# Problems in Binding a Dirigent Protein

Target, a dirigent protein from rosids (possibly one domain of it): MRSLTFTIFILSATLAAAASNSDEGPAFSRKLSPRSLGLKKEKLSHLHFFFHDIVKGHQPTAMGITKAAIANSSTGFGMMMIADEPLTLKPHRSSKLVGRAQGIYASASQSELDLLMVLNFAFMEGNYNGSSLSVLGRNPIFSGEREMPIVGGTGVFKFGRGYVKAKTYAYDNKTSNAVVEYDVYVLHR

Starting binder, a 65-residue minibinder and the first incumbent: SLEDLIIMWMRRIFDFVLKEKHEKTGGKEPATATFKPRVLGKLYKVEATQKDPNAEIEIKATQIS

Predicted starting complex, target first:
Amino acid sequence: MRSLTFTIFILSATLAAAASNSDEGPAFSRKLSPRSLGLKKEKLSHLHFFFHDIVKGHQPTAMGITKAAIANSSTGFGMMMIADEPLTLKPHRSSKLVGRAQGIYASASQSELDLLMVLNFAFMEGNYNGSSLSVLGRNPIFSGEREMPIVGGTGVFKFGRGYVKAKTYAYDNKTSNAVVEYDVYVLHR
Amino acid sequence: SLEDLIIMWMRRIFDFVLKEKHEKTGGKEPATATFKPRVLGKLYKVEATQKDPNAEIEIKATQIS
Repeated sequence: MRSLTFTIFILSATLAAAASNSDEGPAFSRKLSPRSLGLKKEKLSHLHFFFHDIVKGHQPTAMGITKAAIANSSTGFGMMMIADEPLTLKPHRSSKLVGRAQGIYASASQSELDLLMVLNFAFMEGNYNGSSLSVLGRNPIFSGEREMPIVGGTGVFKFGRGYVKAKTYAYDNKTSNAVVEYDVYVLHR
Repeated sequence: SLEDLIIMWMRRIFDFVLKEKHEKTGGKEPATATFKPRVLGKLYKVEATQKDPNAEIEIKATQIS
């Protein structure tokens, strides 16, 4: 009872002090310096992992979600897949899980077989555990090696920017299952 | 080969398209689909046939330009 009452008074005094230090009244916005958020000089990190796109089998990692009139196109334009893809240290599925890529990808060209990729990479490895990177990009899957921009990040990747490189490592044209090698180059603070 | 990669990728599109066609016919007749995508600047004809919803999808990819 005494400990709870004391905690409430401390929190109230702290909040009042923060409010009394506000400039210009309404709390909608205020100017900050990067140091007030603990932001440091940017550093460049390289991450490397294997992305498993499993559309056939016991537990698929991607599935189609659209019923649009795809048959009216020359490319399957309008097909969208929702995805929850394991990211592994080595190319085999049973190797160490380092994260998951979650989001959508879509056939977004009426003339070419190119993808729109909208993915969050949620990491589970070491100091990156609980941090994420977001990718929104064009994936020309037949160009061998392709680049997509990093549009942001969370955790250790807050204010993150950079790009990923994707390269098809292995595929099975009977099942359409594929393993894609990723190299991530991220500037972050 | 590039044809093999096209087949690999297009299979997931055909899975989706042919499933819808089978749903409309109650799975009582073969379903077919054809796409003519441009891949690396070249035009391809990619055709699929599936006898019934549980059959293997047969896919051919042929460069036509």

All structures and binding outcomes below are computed, read from predicted complexes and how convincing their interfaces look; none is measured.

## 1. I6F + R11Y

Q: Both substitutions sit on the binder's first helix. I6 rests against target F142. R11 lies along K174 and hydrogen-bonds to the backbone of N173 and K174. Up, down or flat: how does the mutant affect binding?

A: Down, by prediction. F6 still meets F142, and Y11 keeps one backbone hydrogen bond, to K174, while touching T175. Nearby, L5 loses Y171, W9 loses Y105, and M8's backbone loses its hydrogen bond to S176. A likely reason is that the larger ring at 6 disturbs its neighbors, but the two substitutions can't be separated here.

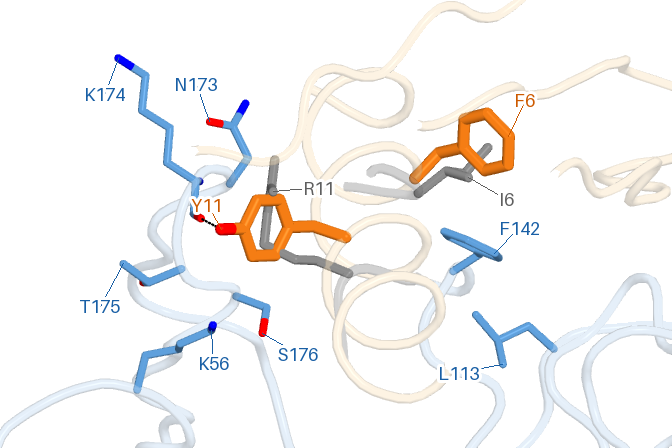
Close-up of I6F and R11Y, with the old side chains in gray, the new ones in orange and target residues including F142, N173 and K174 in blue. Only one of the repeated predictions is pictured each time, with dashes for its possible hydrogen bonds; the text goes by what most predictions agree on, which may be fewer bonds.

## 2. V17I + K36T

Q: Helix residue V17 touches target I70 and A71. K36, in a loop, pairs backbone to backbone with S74. Claim: this mutant is a better binder than the incumbent. Agree or disagree?

A: Disagree; it is predicted to be about equal. I17 stays on I70 but leaves A71, and T36 makes only slight contact with S74. R12 picks up V55 and S176, while F35 loses G76. Isoleucine is valine with one more carbon, so a small effect at 17 is plausible.

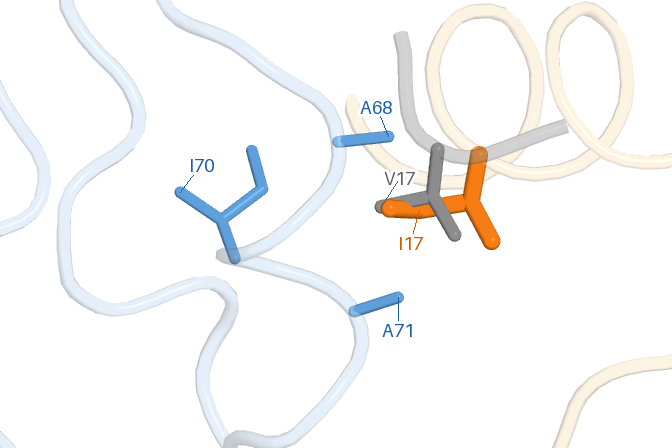
Close-up of V17I beside target residues A68, I70 and A71.

## 3. R12K + P37R

Q: On the helix, R12 forms a salt bridge with target D53 and hydrogen bonds to Y105 and the backbone of S176. Loop residue P37 covers L113. What is the binding verdict on swapping in K12 and R37?

A: Unfavorable: weaker binding is predicted. K12 keeps D53 and the S176 backbone but loses Y105. R37 gives up L113 for hydrogen bonds to S74 and the backbone of S111. Lysine carries the same charge but has fewer hydrogen-bonding groups than arginine, which may explain part of the loss; P37R may account for the rest.

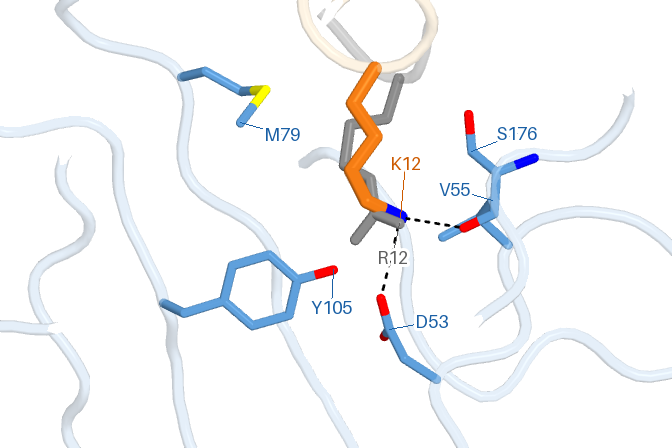
Close-up of R12K with target residues D53, Y105 and S176 among those drawn.

## 4. R11Q + F35L

Q: The incumbent is still the starting design. Its R11 hydrogen-bonds to the backbone of target N173 and K174, and its F35, on a strand, spans S73, S74, T75 and G76. How does the R11Q + F35L mutant bind compared with the incumbent?

A: It is predicted to bind just as the incumbent does. Q11 keeps both backbone hydrogen bonds and adds contact with S176. L35 is left with S74 alone, and K36 loses its backbone pairing with that residue. Glutamine is polar too, so the charge at 11 seems dispensable, at least in this pairing.

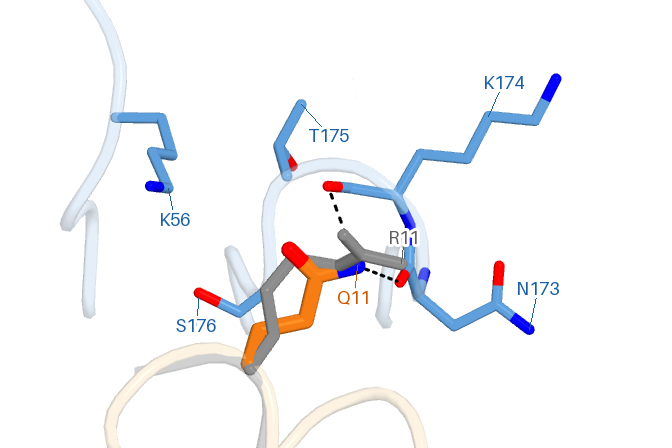
Close-up of R11Q with target residues N173, K174 and S176 among those drawn.

## 5. R12W + F16V

Q: R12 holds target D53, Y105 and the S176 backbone. One helical turn on, F16 fills a patch made by G64, T66, K67, I70 and M79. What happens to binding when the binder carries W12 and V16?

A: Binding probably deteriorates. W12 abandons all three polar partners and lies on M79 and M81, while V16 reaches only M79. Tryptophan has no charge to offer D53, and valine is much smaller than phenylalanine. Either loss could weaken the modelled interface, and this mutant doesn't say which matters more.

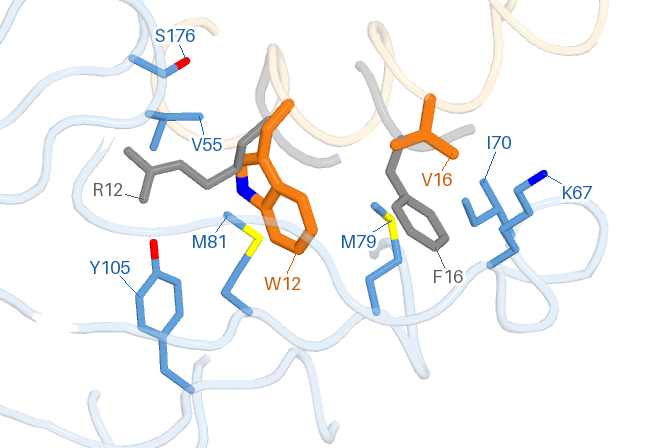
Close-up of R12W and F16V with target residues including I70, M79, M81 and Y105.

## 6. L5Q + F16W

Q: Helix residue L5 touches target F142 and Y171, and F16 occupies the patch around G64, I70 and M79. If the binder carried Q5 and W16, would its binding get stronger?

A: No, binding is expected to stay about the same. Q5 still reaches F142 and Y171. W16 keeps G64, T66, K67 and M79, trades I70 for I65 and A68, and so covers much the same ground. Tryptophan is also large and aromatic, a plausible reason the patch accepts it.

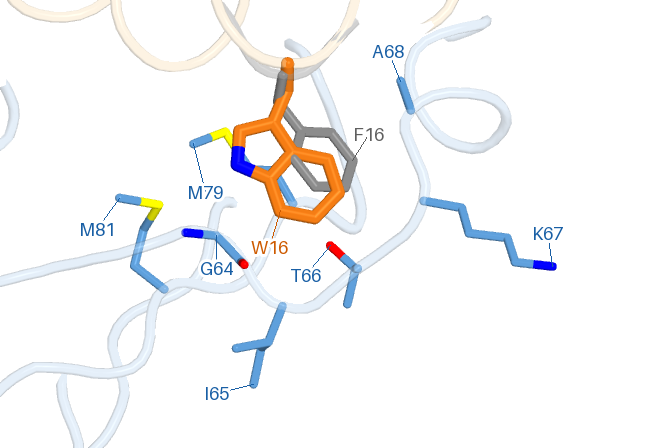
Close-up of F16W with target residues including G64, K67, A68 and M79.

## 7. M10S + P37D

Q: M10, on the helix, and P37, in a loop, both rest against target L113. Up, down or flat: how does replacing them with serine and aspartate affect binding?

A: Down, by prediction. Neither new side chain is placed confidently, so there are no new contacts to interpret. The chemistry suggests a reason: L113 is greasy, and the mutant swaps two nonpolar neighbors for a small polar residue and a charged one. How the blame divides between them is unknown.

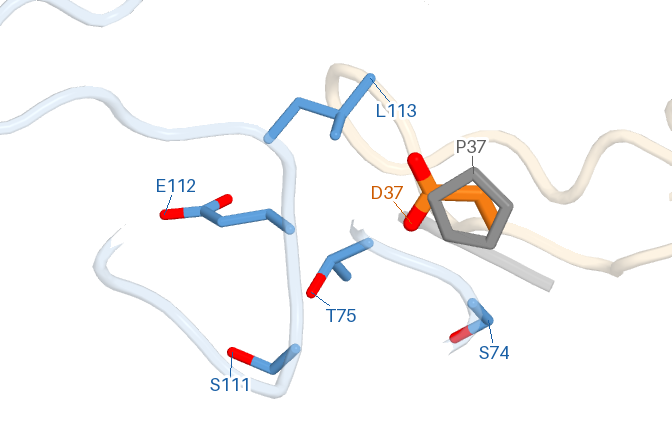
Close-up of P37D with target residues including S74, S111 and L113.

## 8. I6F + M8K

Q: I6 sits against target F142. M8, two residues along the helix, touches Y171, N173 and S176, and its backbone hydrogen-bonds to S176. Claim: this mutant is a better binder than the incumbent. Agree or disagree?

A: Disagree; it is predicted to bind far worse. The model settles on no reliable position for F6 or K8, so contacts can't explain the drop. Lysine puts a charge where a nonpolar side chain had been, which may be costly, but I6F could be responsible as well.

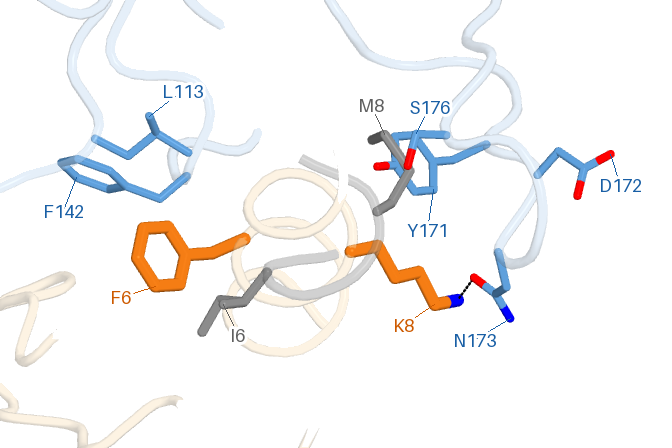
Close-up of I6F and M8K with target residues including F142, Y171 and N173.

## 9. I13W + P37H

Q: Helix residue I13 fits against target G76 and M79, and P37 covers L113. What is the binding verdict on W13 with H37?

A: Unfavorable: weaker binding is predicted. W13 keeps M79 but exchanges G76 for S107. H37 still touches L113 and adds T75, though V39 loses its own contact with L113. Tryptophan is far bulkier than isoleucine and may fit poorly here, but the histidine could share the blame.

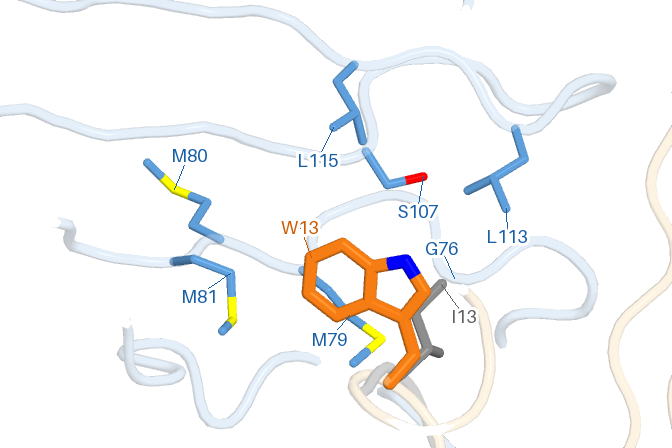
Close-up of I13W with target residues including G76, M79 and S107.

## 10. L5F + F35M

Q: The incumbent is unchanged since the start. Its L5 touches target F142 and Y171, and its strand residue F35 lies over S73, S74, T75 and G76. How does the L5F + F35M mutant bind compared with the incumbent?

A: It is predicted to bind more tightly, so F5 and M35 are carried forward. F5 keeps both partners and adds T168, while its backbone hydrogen-bonds to Y171. M35 drops S73 and T75 but reaches I70 and A71. Both changes add nonpolar contact, a likely source of the gain, though the share due to each is unresolved.

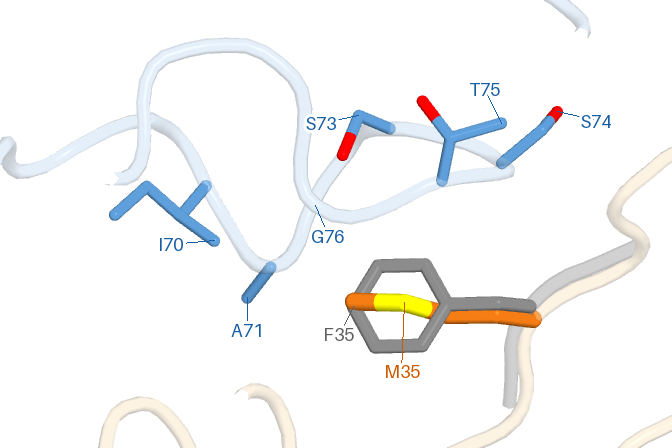
Close-up of F35M with target residues including I70, A71, S74 and G76.

## 11. R11F + V17I

Q: The incumbent now carries F5 and M35. Its R11 touches target K174 and S176 and hydrogen-bonds to the backbone of N173 and K174; V17 rests on I70 and A71. What happens to binding with F11 and I17?

A: Binding probably stays level. F11 turns to V55, K56 and S176, and I17 keeps both of V17's partners. D4 gains a hydrogen bond to N173, but the backbones of F5 and M8 lose theirs to the target. New nonpolar contact may simply offset lost hydrogen bonds.

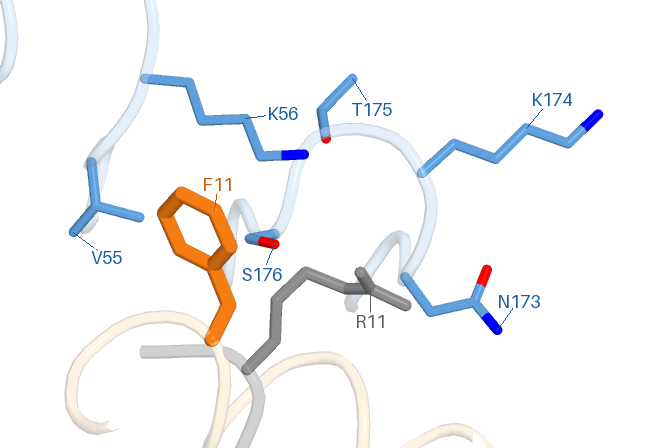
Close-up of R11F with target residues including V55, K56, K174 and S176.

## 12. R11F + F16L

Q: The incumbent is still the F5, M35 design. R11 has the contacts just described, and F16 touches target G64, T66, I70 and M79. If the binder carried F11 and L16, would its binding get stronger?

A: Yes, it is predicted to get stronger, and F11 and L16 join the incumbent. F11 again meets V55, K56 and S176, while L16 keeps G64, I70 and M79 and gives up only T66. Since R11F is level beside V17I, the gain may depend on F16L or on the pair together; leucine still suits a nonpolar patch.

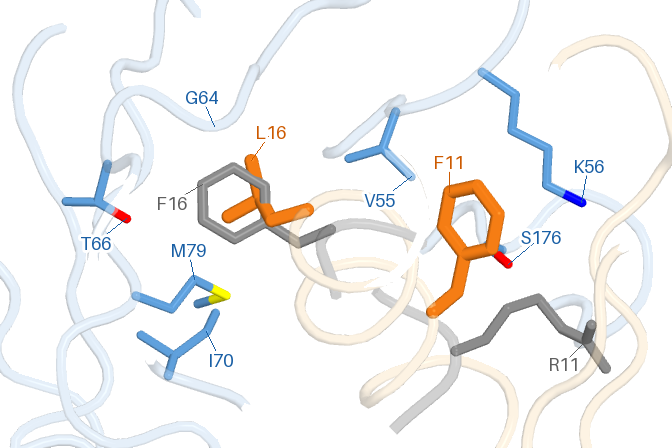
Close-up of R11F and F16L with target residues including V55, K56, I70 and M79.

## 13. F11R + L40N

Q: In the new incumbent, F11 touches target V55, K56 and S176. Loop residue L40 sits on F142. Up, down or flat: how does restoring R11 while adding N40 affect binding?

A: Down, by prediction. R11 recovers its hydrogen bonds to the backbone of N173 and K174, and N40 makes one to the backbone of F142. Yet D4 loses contact with N173, R12 with M81 and L16 with I70. The likely reason is that these polar gains don't repay the nonpolar contact given up, at one position or both.

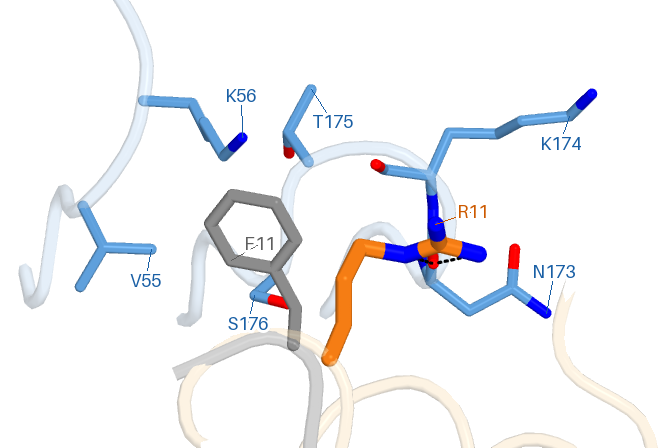
Close-up of F11R with target residues including V55, K56, N173 and K174.

## 14. I6F + K36R

Q: I6 rests on target F142, and K36 makes only marginal contact with S74. Claim: this mutant is a better binder than the incumbent. Agree or disagree?

A: Disagree; it is predicted to bind far worse. F6 still touches F142, and R36 makes as little contact as K36 did. D4 and M8 both lose N173, but that hardly accounts for so large a drop. With so little changing at 36, suspicion falls on position 6, where phenylalanine's size may be the problem.

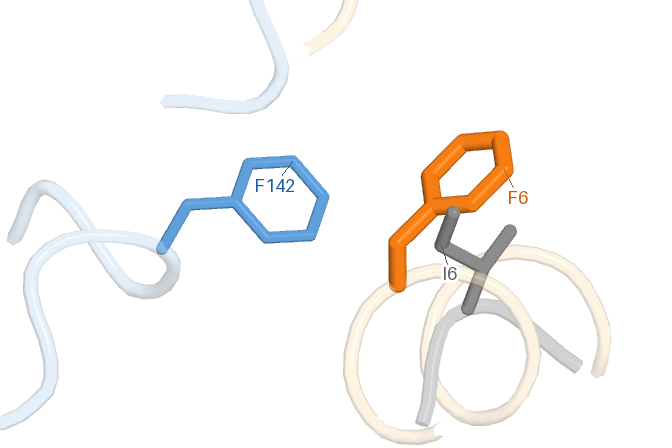
Close-up of I6F beside target residue F142.

## 15. F5Y + L16R

Q: F5 touches target F142, T168 and Y171, and L16 touches G64, I70 and M79. What is the binding verdict on Y5 with R16?

A: Indifferent: no real change is predicted. Y5 keeps F5's partners and adds hydrogen bonds to T168 and the backbone of I141. R16 loses all three nonpolar contacts and hydrogen-bonds to the backbone of T66 instead. Gains at 5 may be covering losses at 16, which the pair can't confirm.

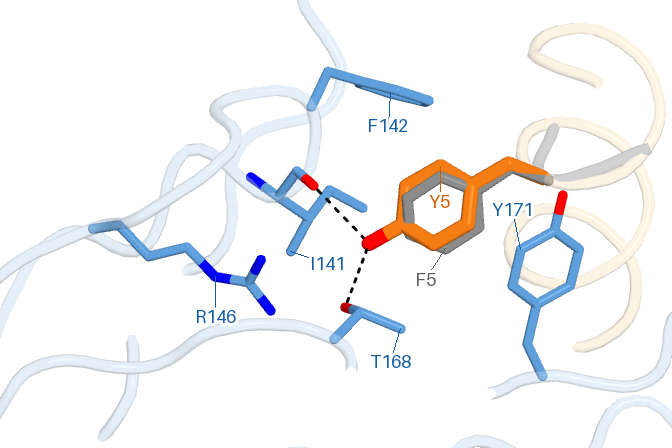
Close-up of F5Y with target residues including I141, F142, T168 and Y171.

## 16. L2F + D4S

Q: Near the start of the helix, L2 lies on target F142, while D4 touches Y171 and N173 and hydrogen-bonds to N173. How does the L2F + D4S mutant bind compared with the incumbent?

A: It is predicted to bind just as the incumbent does. F2 remains on F142. S4 still touches N173, but its hydrogen bond now goes to Y171. Both replacements keep the general character of the originals, nonpolar at 2 and polar at 4, which may be why little changes.

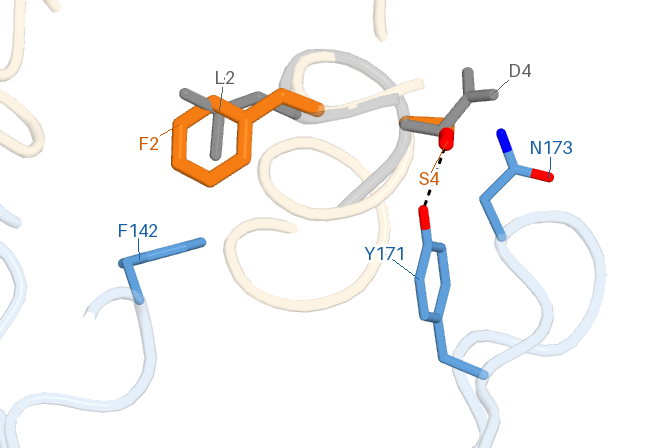
Close-up of L2F and D4S with target residues F142, Y171 and N173.

## 17. L16F + K36Y

Q: L16 sits against target G64, I70 and M79, and K36 scarcely meets S74. What happens to binding when F16 returns alongside Y36?

A: Binding probably deteriorates. F16 keeps G64 and I70, gains T66 and K67, and loses M79. Y36 pairs backbone to backbone with S74, and D4 loses contact with N173. These contacts don't clearly explain the drop; the bulkier ring at 16 may fit less well beside F11, but Y36 is not cleared.

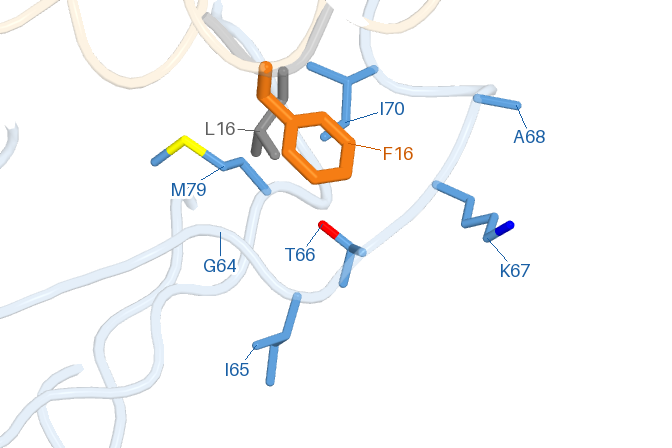
Close-up of L16F with target residues including G64, K67, I70 and M79.

## The design that stands

The overall best is the mutant from problem 12, which carries L5F, R11F, F16L and F35M. It is predicted to bind far better than the starting design.

Final binder: SLEDFIIMWMFRIFDLVLKEKHEKTGGKEPATATMKPRVLGKLYKVEATQKDPNAEIEIKATQIS

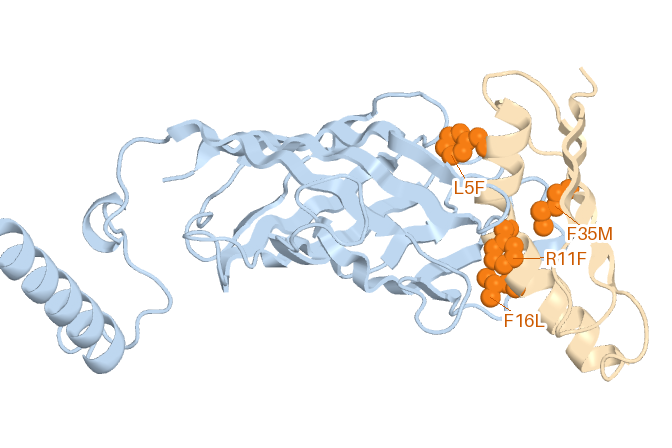
The whole final complex, with the target in pale blue, the binder in pale orange and the side chains that differ from the start as orange spheres.

## What this target wants from a binder

The predictions favor a mostly nonpolar helix with one well-placed positive charge. That charge is R12, which meets target D53, Y105 and the S176 backbone; both mutants that replace it, with lysine or tryptophan, are predicted weaker, though each carries a second substitution.

Around target F142 and L113, the favored side chains are nonpolar: L2, F5, I6, W9, M10, P37, V39 and L40. Position 6 is the strictest. Phenylalanine there appears in three weakened mutants, two of them far weaker, so isoleucine is the safer choice. P37 also looks worth keeping, since arginine, aspartate and histidine all appear in weaker mutants, never alone. Position 5 is more forgiving: phenylalanine is part of a gain, while glutamine and tyrosine appear in level mutants.

The patch of G64, I70 and M79 takes I13 and L16. Position 16 tolerates several side chains, depending on its partners, but valine with R12W and a return to phenylalanine with K36Y both go with losses. Nearby, V17 and isoleucine look interchangeable, and M35 serves well beside A71, S74 and G76.

F11 suits V55 and K56 in the best design, although arginine and glutamine also serve in the earlier background. What to avoid, on these predictions, is extra bulk at 6 and probably at 13, a charge at 8, and polar replacements at 10, 37 and 40. All but the warning at 6 rest on paired substitutions seen once or with changing partners, so they are leads to test singly.